Edits to an antibody Fv directed against a NUDIX hydrolase

The target is a NUDIX hydrolase from the Bacteroidota/Chlorobiota group: MPGYFPHFLILKLATLLYIKNSKNEFLLLERAKDPNKGLVSPPGGKLKTDIPESPFACAVREANEECGLVSDCNDWKLRGIITEFEYPALGNIMIFIMEYKKPFDTLPNEFSEGKFKFVSPENFKNYNIPETDKLFLWNFVLNNDDFFSIHIDCSVNPYKLTTEVK

Starting Fv, numbered sequentially along each chain: VH: QVQLKESGPGLVAPSQSLSITCTVSGFPLTRYNVHWVRQPPGKGLEWLGVITSSGIAAYNSALMSRLSINRDNSKSQVFLKLNSLQTDDTAIYYCARGSHDDDDYFEYWGQGTLVTVSA VL: DIQMTQSPASLSASVGETVTITCRASENIMAELAWYQHKQGKSPQLLVYNAIYLEEGVPSRFSGSGSGTQFSLKINSLQPEDFGSYYCQHYVELPLTFGGGTKLEIK

Predicted complex (target, then binder):
Amino acid sequence: MPGYFPHFLILKLATLLYIKNSKNEFLLLERAKDPNKGLVSPPGGKLKTDIPESPFACAVREANEECGLVSDCNDWKLRGIITEFEYPALGNIMIFIMEYKKPFDTLPNEFSEGKFKFVSPENFKNYNIPETDKLFLWNFVLNNDDFFSIHIDCSVNPYKLTTEVK
Amino acid sequence: QVQLKESGPGLVAPSQSLSITCTVSGFPLTRYNVHWVRQPPGKGLEWLGVITSSGIAAYNSALMSRLSINRDNSKSQVFLKLNSLQTDDTAIYYCARGSHDDDDYFEYWGQGTLVTVSA
Amino acid sequence: DIQMTQSPASLSASVGETVTITCRASENIMAELAWYQHKQGKSPQLLVYNAIYLEEGVPSRFSGSGSGTQFSLKINSLQPEDFGSYYCQHYVELPLTFGGGTKLEIK
């Protein structure tokens, strides 16, 4: 009988929002809740798959909901795509790296999910940055302005990076 | 403060329709999924359906021919309708809110409303 | 549809004991599993989400474990308020399904 779908057919879709102030500091969220409690990373969230949302529509919605940043889809640039195979607890994920084209200088209010900070990249060592962001993602975000595509195999240790487009 | 509260008819005759209203406060219906769950006497929890933050409904397949879920965002209300009632539809009916990160586990539940289907 | 098989269906234990309740999924659900406590006359209360994380306000004597298809809820040093029913629930896809429940009674 049809109807059995192994978990590897389930793909989660999410955005990460890269927002900078006029001082080139990134808006990061120190998470107050598990699973990522204490980790410092960009805001973002899952795409609504029932509409469905594009990564641009998701960025507009998530930025407003979490950061109070009101924008249009044209204010966002798709910097890259990340696929993660068998990420712990979550499985297969496609992440859209969305860059806000304008400076945003307002520190958003603290809320139940965490506290926002503007962080200069040279100070990342002072914060609990997720391992994949530290090893891979920040290098691509910081080191060129072009679109990138990477694949991370999280089923092996250490995680295996494949650069598809740079 | 997040709250959900069900309001239903109490006693309903077989073959009639059940209508339950879930009134929510402390969050907008446009940001969270709202689910319906019931528990028949002496039995476990049964998921009935959801209305998503986008306003799209999905149903337990065993009930989908008889079940509809709608909402009114401006009134912060979600509505459950179950047609062609039978005595085994007797249960406590709950509405529940999905998680803040768009997962369908239920951080907040209403107090529940007992619906008895009896001649 | 994903079926959740919960065991035991009922369990008797004394205050101060440690108990473990198990839940098996019919297919891999990664860690998209929640545990609920349900006391008679009250609404269900979330205990654990994402298989292992405690909801805010839940005592640390509760712990969840497992991934894939096998999951457990452990309650260390049972307290009088812990007696009631417990349910697992997956949320990997629709339809959502609950385990059959475990009734935890005082011995």
């Amino acid at each position: 009988m049809p109807g059995y779908f192994p978990h590897f057919l389930i793909l989660k879709l999410a955005t990460l929002l890269y927002i900078k102030n006029s001082k080139n500091e990134f808006l990061l969220l120190e998470r107050a809740k598990d699973p990522n409690k204490g980790l410092v990373s960009p805001p973002g969230g899952k795409l609504k798959t029932d509409i469905p949302e594009s990564p641009f529509a998701c960025a507009v919605r998530e930025a407003n909901e979490e950061c109070g940043l009101v924008s249009d889809c044209n204010d966002w640039k798709l910097r890259g795509i990340i696929t993660e195979f068998e990420y712990p607890a979550l499985g297969n994920i496609m992440i859209f790296i969305m860059e806000y084209k304008k400076p945003f200088d307002t520190l958003p209010n603290e809320f139940s999910e965490g506290k926002f900070k503007f962080v200069s990249p040279e100070n990342f060592k002072n914060y609990n940055i997720p391992e994949t962001d530290k090893l891979f993602l920040w290098n691509f975000v910081l080191n060129n302005d072009d679109f990138f595509s990477i694949h991370i195999d999280c089923s092996v240790n250490p995680y295996k990076l494949t650069t598809e487009v740079k | 403060q997040v709250q959900l509260k069900e309001s239903g008819p109490g006693l309903v005759a077989p073959s009639q329709s059940l209508s339950i209203t879930c009134t929510v406060s402390g969050f907008p219906l446009t940001r969270y999924n709202v689910h319906w769950v019931r528990q028949p006497p002496g039995k476990g929890l049964e998921w009935l359906g959801v209305i998503t933050s986008s306003g799209i409904a999905a149903y337990n397949s065993a009930l989908m021919s008889r079940l509809s879920i709608n909402r009114d965002n401006s009134k912060s209300q979600v509505f459950l309708k179950l047609n062609s009632l039978q005595t085994d539809d007797t249960a406590i009916y709950y509405c529940a809110r999905g998680s803040h990160d768009d997962d369908d586990y239920f951080e907040y539940w209403g107090q529940g409303t007992l619906v008895t289907v009896s001649a | 549809d994903i079926q959740m098989t919960q065991s035991p269906a009922s369990l008797s234990a004394s205050v101060g004991e440690t108990v473990t309740i198990t839940c098996r999924a019919s297919e891999n659900i990664m860690a998209e599993l929640a545990w609920y406590q349900h006391k008679q006359g009250k609404s269900p209360q979330l205990l654990v989400y994402n298989a292992i994380y405690l909801e805010e306000g839940v005592p640390s004597r509760f712990s969840g474990s497992g991934s894939g298809t096998q999951f457990s809820l452990k309650i260390n040093s049972l307290q009088p308020e812990d007696f009631g029913s417990y349910y697992c629930q997956h949320y990997v896809e629709l339809p959502l399904t609950f385990g059959g429940g475990t009734k935890l009674e005082i011995k």

Every structure and outcome described here is a prediction, and none comes from measurement.

1. Light-chain N28S is predicted to be harmless but no improvement, so the starting design remains the parent, the best design so far. Asparagine hydrogen-bonds to target H7 and rests against it, whereas the smaller serine makes only a backbone hydrogen bond. Light-chain I2 and E27 pick up contacts with H7, which may compensate.

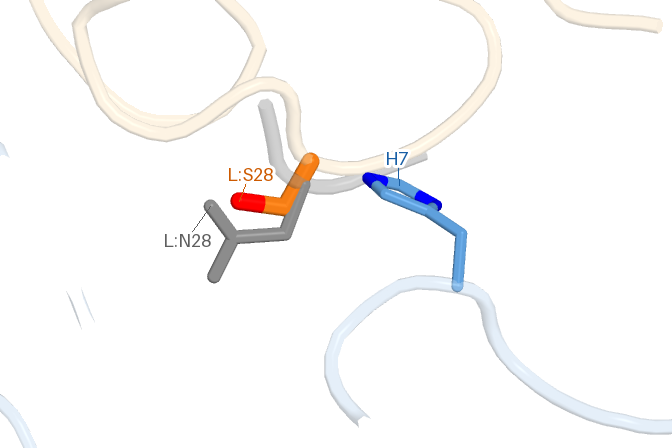
Light-chain N28S beside target H7, with the old side chain gray, the new one orange and target residues blue. The close-ups each come from a single predicted structure, whose polar contacts are dashed; the text counts only contacts that most of the models share.

2. Heavy-chain D102S scores level with the parent and is not kept. The aspartate only grazes target K46, and serine has no lasting contact. The pose shifts and heavy-chain T30 loses its backbone hydrogen bond to target K48, so neither that bond nor the charge at position 102 seems essential.

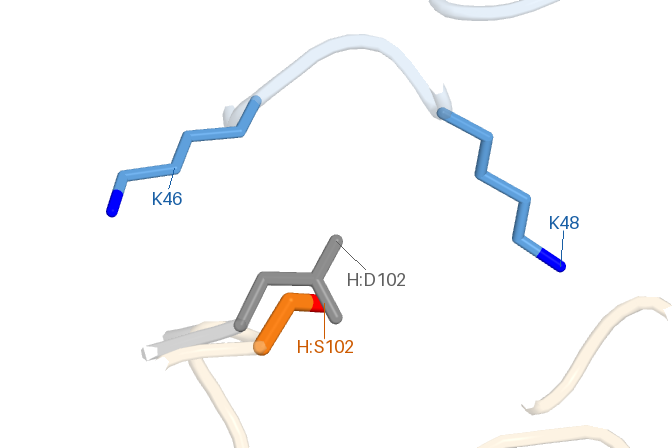
Heavy-chain D102S with target K46 and K48.

3. Heavy-chain T30D + light-chain V92D is far inferior by the score and is dropped. D30 loses the backbone hydrogen bond to target K48, while position 92 trades a faint contact with target I10 for packing and a hydrogen bond with target H7. Candidate 2 loses the same K48 bond harmlessly, so the cost may instead come from partly shielding new carboxylates from water. Neither edit can be singled out.

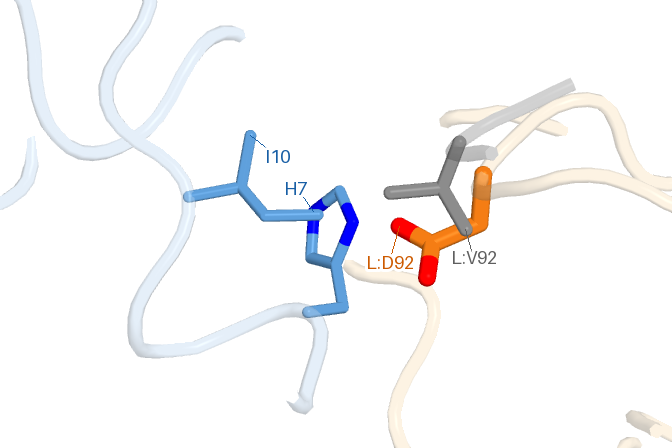
Light-chain V92D with target H7 and I10.

4. The light-chain framework edit Y49R is predicted to be neutral, and the parent stands. Tyrosine brushes target D34, whereas arginine hydrogen-bonds to its backbone. Light-chain E27 also gains a bond to target H7 as heavy-chain T30 loses its bond to target K48, and these changes appear to balance.

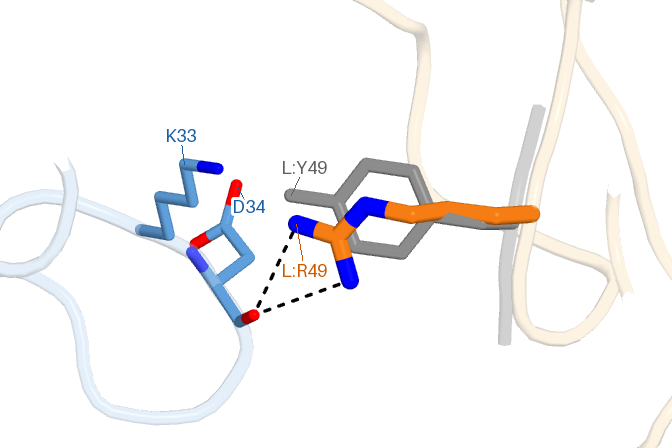
Light-chain Y49R with target K33 and D34.

5. Heavy-chain R31K + S54H is predicted to be very harmful and is discarded. In the parent, R31 forms a salt bridge with target E65, and S54 hydrogen-bonds to target D50 while lying against target I51. The candidate cannot be placed reliably on the target, so its contacts are unknown. Histidine may crowd the serine's site, or lysine may reproduce arginine's geometry poorly.

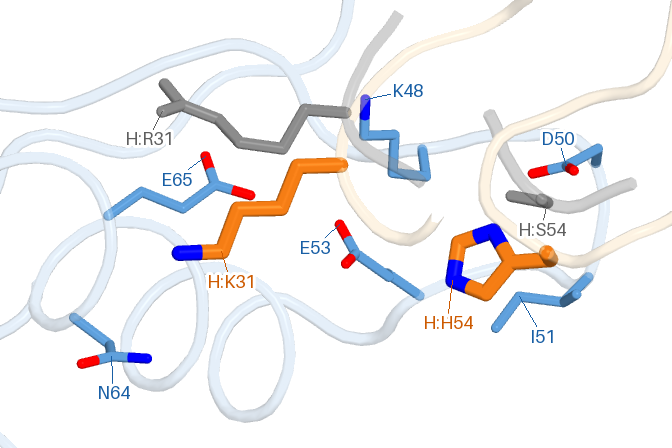
Heavy-chain R31K + S54H with target residues including D50, I51 and E65.

6. With heavy-chain T52D, the candidate is far inferior by the score and is rejected. The parent's threonine both touches and hydrogen-bonds to target D50, but the candidate yields no trustworthy binding arrangement. Replacing a hydroxyl donor with a carboxylate probably removes the bond and sets two negative charges together.

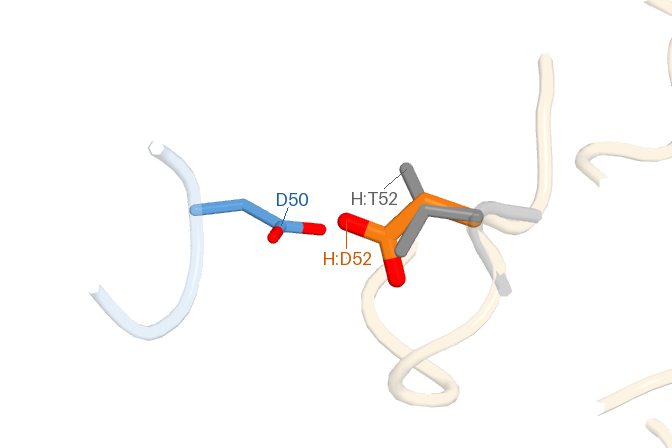
Heavy-chain T52D, laid onto the parent's pose, with target D50.

7. Light-chain E27N makes no appreciable predicted difference and is not carried forward. Neither the parent's glutamate nor the asparagine engages the target consistently, which may be why removing the charge matters so little.

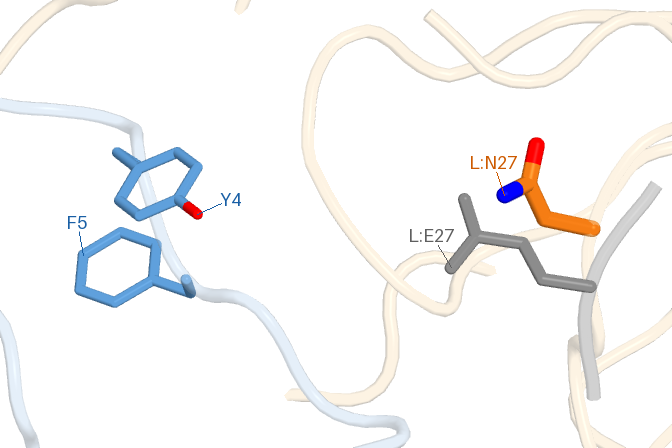
Light-chain E27N with target Y4 and F5.

8. Light-chain A31K + Y49L is predicted to be harmful, leaving the parent in place. A31 sits against target A89 and Y49 skims target D34, but neither replacement holds a contact, and the pose moves. A charged lysine may suit the nonpolar A89 poorly, although the leucine could also contribute.

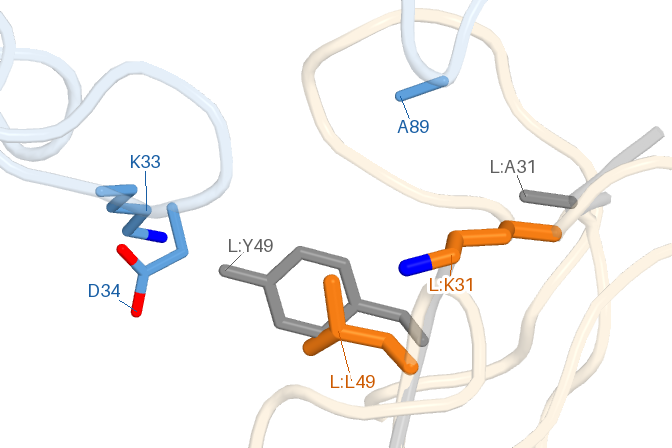
Light-chain A31K + Y49L with target K33, D34 and A89.

9. Light-chain A31W + E93Y is about equal to the parent by the score and is not retained. In a shifted pose, tryptophan preserves the contact with target A89 and extends to target G91. Y93, like the glutamate, scarcely reaches target I10. Position 31 thus seems to have room for bulk, so size alone is unlikely to explain candidate 8.

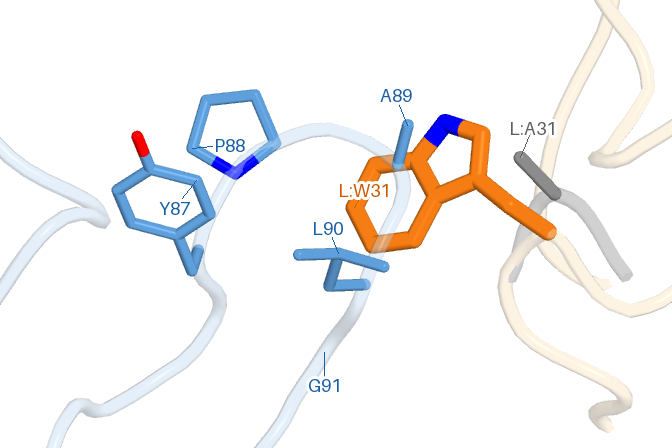
Light-chain A31W with target residues Y87 through G91.

10. Heavy-chain A58K + light-chain E32Y is superior by the score and becomes the parent. Position 58 has no stable target contact before or after. Position 32 gives up a salt bridge with target K12, and in an altered pose the tyrosine lies against target K12 and L90 and hydrogen-bonds to the L90 backbone. A ring that covers aliphatic surface while offering a polar group plausibly explains the gain, but neither edit is tested alone.

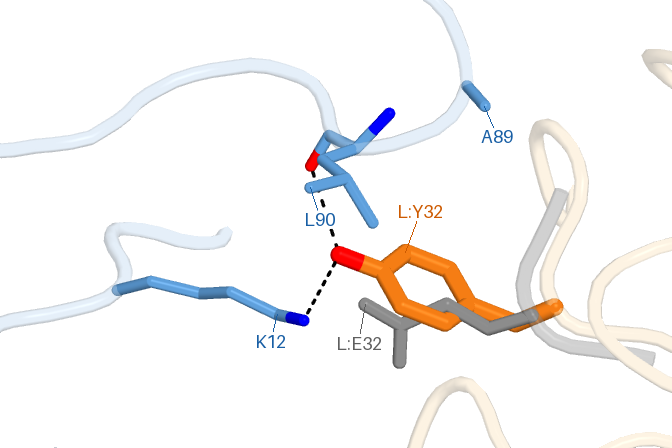
Light-chain E32Y with target K12, A89 and L90.

11. Light-chain Y53R is predicted to be strongly harmful and is not adopted. The tyrosine rests on target D34 and P35, and with arginine the complex has no reliable geometry. Aromatic rings pair well with proline, and a possible attraction to D34 apparently cannot replace that fit.

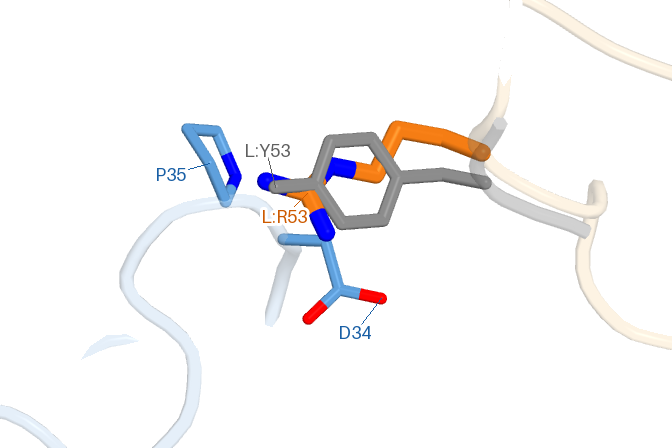
Light-chain Y53R with target D34 and P35.

12. Heavy-chain I56L + light-chain Y53R is far inferior by the score and is also dropped. The parent's I56 lies against target D50, and its Y53 against target D34 and P35, while the candidate's placement is uncertain. Y53R alone suffices for such a loss, so little can be learned about the leucine.

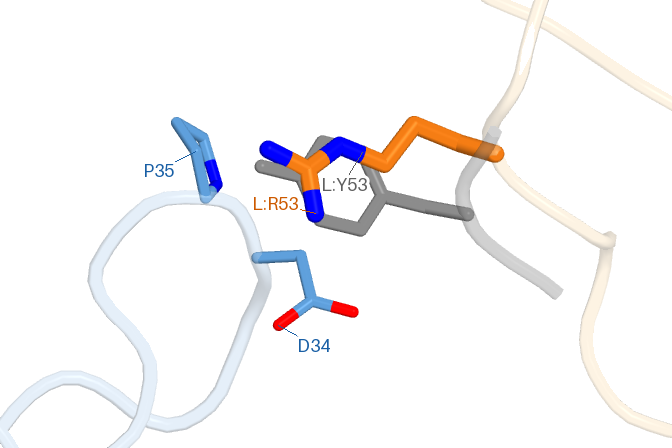
Light-chain Y53R, one of the two edits, with target D34 and P35.

13. For heavy-chain T30H + light-chain I29Y, the predicted effect is harmful, and the parent is unchanged. Histidine loses the threonine's marginal contacts with target K48 and E65. Y29 just reaches target H7, where isoleucine has no regular contact. These small differences do not explain the result, though the larger ring might disturb the CDR-L1 loop.

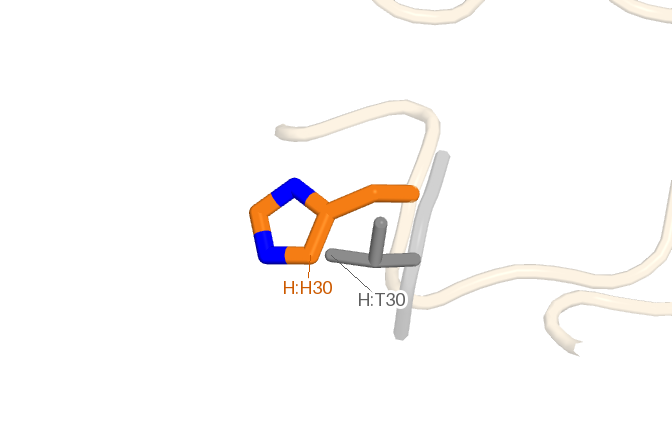
Heavy-chain T30H, with no target residue close enough to be drawn.

14. Light-chain M30I is predicted to be helpful and is carried into the parent. Methionine makes glancing contacts with target H7, I10, A89, L90 and G91, whereas isoleucine settles against the last three. The branched, less flexible side chain probably fits this loop more snugly. The gain comes despite loss of the salt bridge between heavy-chain R31 and target E65.

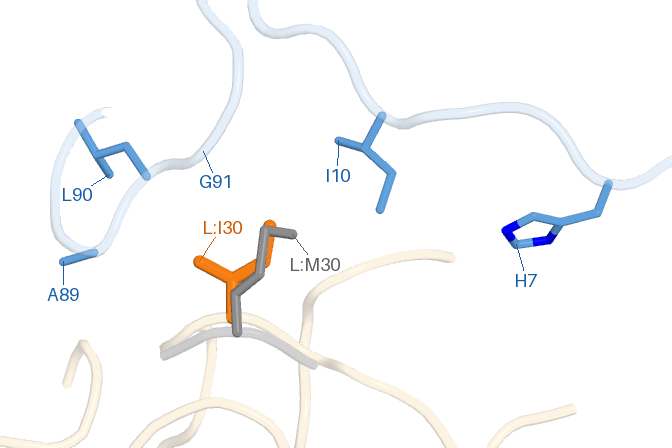
Light-chain M30I with target H7, I10, A89, L90 and G91.

15. Heavy-chain I56M is predicted to be harmless, without benefit, and the parent keeps isoleucine. Both residues lie against target D50, suggesting that this contact tolerates different nonpolar shapes. A new hydrogen bond from light-chain N50 to the backbone of target A89 brings no evident advantage.

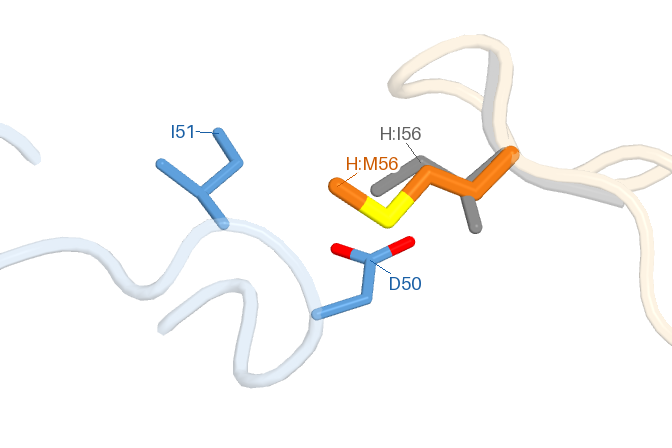
Heavy-chain I56M with target D50 and I51.

16. Heavy-chain H100Y gives a candidate that is superior by the score and replaces the parent. Histidine contacts only target E113. Tyrosine keeps that contact, adds packing against target E66 and F111, and hydrogen-bonds to E66, so its longer reach and hydroxyl likely account for the gain. Heavy-chain R31 also recovers its salt bridge with target E65, though it now lies near the similarly charged target R61.

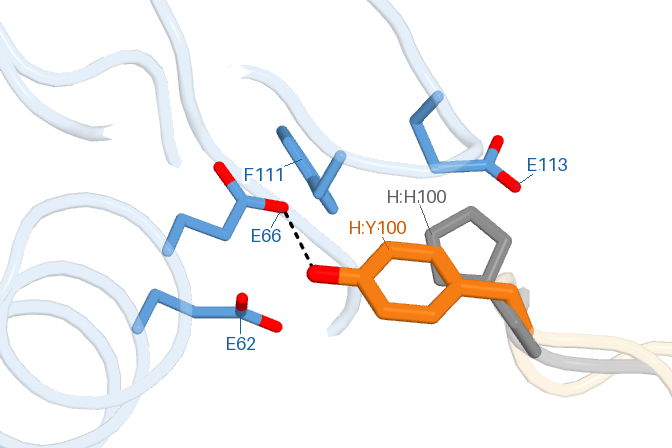
Heavy-chain H100Y with target E62, E66, F111 and E113.

17. Heavy-chain S54T is neutral by the score and is not kept. Threonine retains the serine's hydrogen bond to target D50 and contact with target I51, and adds packing against target K48 and D50. The preserved hydroxyl appears to matter more than the added methyl group.

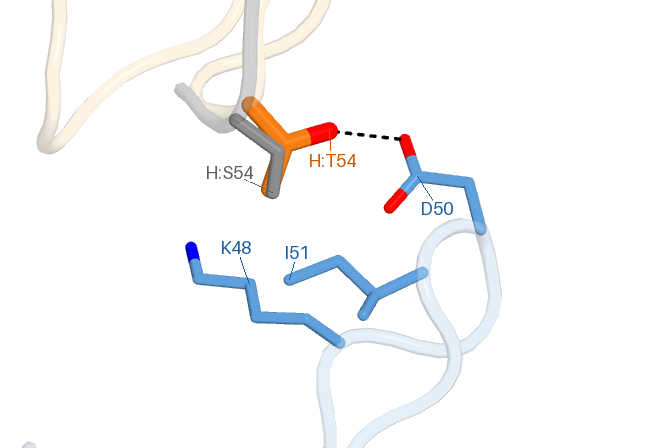
Heavy-chain S54T with target K48, D50 and I51.

The best design overall is candidate 16, which carries heavy-chain A58K + H100Y and light-chain M30I + E32Y. It is far superior to the starting design by the score, and its interface is modelled with confidence.

Its sequence is: VH: QVQLKESGPGLVAPSQSLSITCTVSGFPLTRYNVHWVRQPPGKGLEWLGVITSSGIAKYNSALMSRLSINRDNSKSQVFLKLNSLQTDDTAIYYCARGSYDDDDYFEYWGQGTLVTVSA VL: DIQMTQSPASLSASVGETVTITCRASENIIAYLAWYQHKQGKSPQLLVYNAIYLEEGVPSRFSGSGSGTQFSLKINSLQPEDFGSYYCQHYVELPLTFGGGTKLEIK

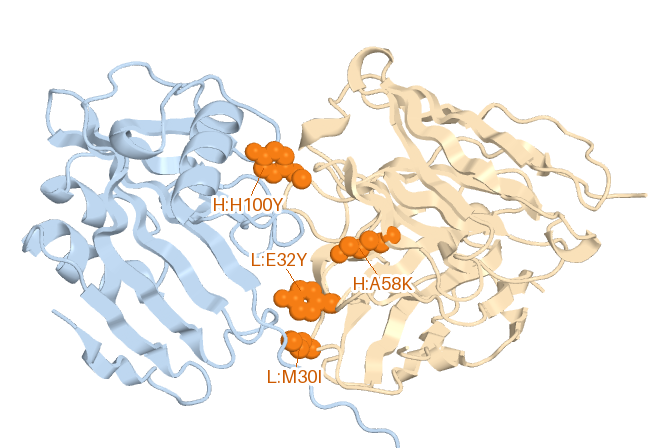
The whole final complex, with the target pale blue, the binder pale orange and the side chains that differ from the start as orange spheres.

The predictions favor aromatic and compact nonpolar side chains that fit closely against this target. On the light chain, isoleucine at 30, a nonpolar residue at 31 and tyrosine at 32 cover the target loop from A89 to G91, while tyrosine at 53 covers target D34 and P35. On the heavy chain, tyrosine at 100 spans target E66, F111 and E113.

The favored design also keeps small hydroxyl-bearing residues at heavy-chain 52 to 54 for hydrogen bonds to target K48 and D50, with a nonpolar neighbor at 56. Heavy-chain R31, D103 and E107 form salt bridges with target E65, K46 and K33, respectively, although none is edited in isolation.

The predictions most clearly disfavor aspartate at heavy-chain 52 and arginine at light-chain 53. Paired edits give less specific warnings against acids at heavy-chain 30 and light-chain 92, histidine at heavy-chain 54 and lysine at light-chain 31. An extra hydrogen bond or contact does not by itself ensure better predicted binding.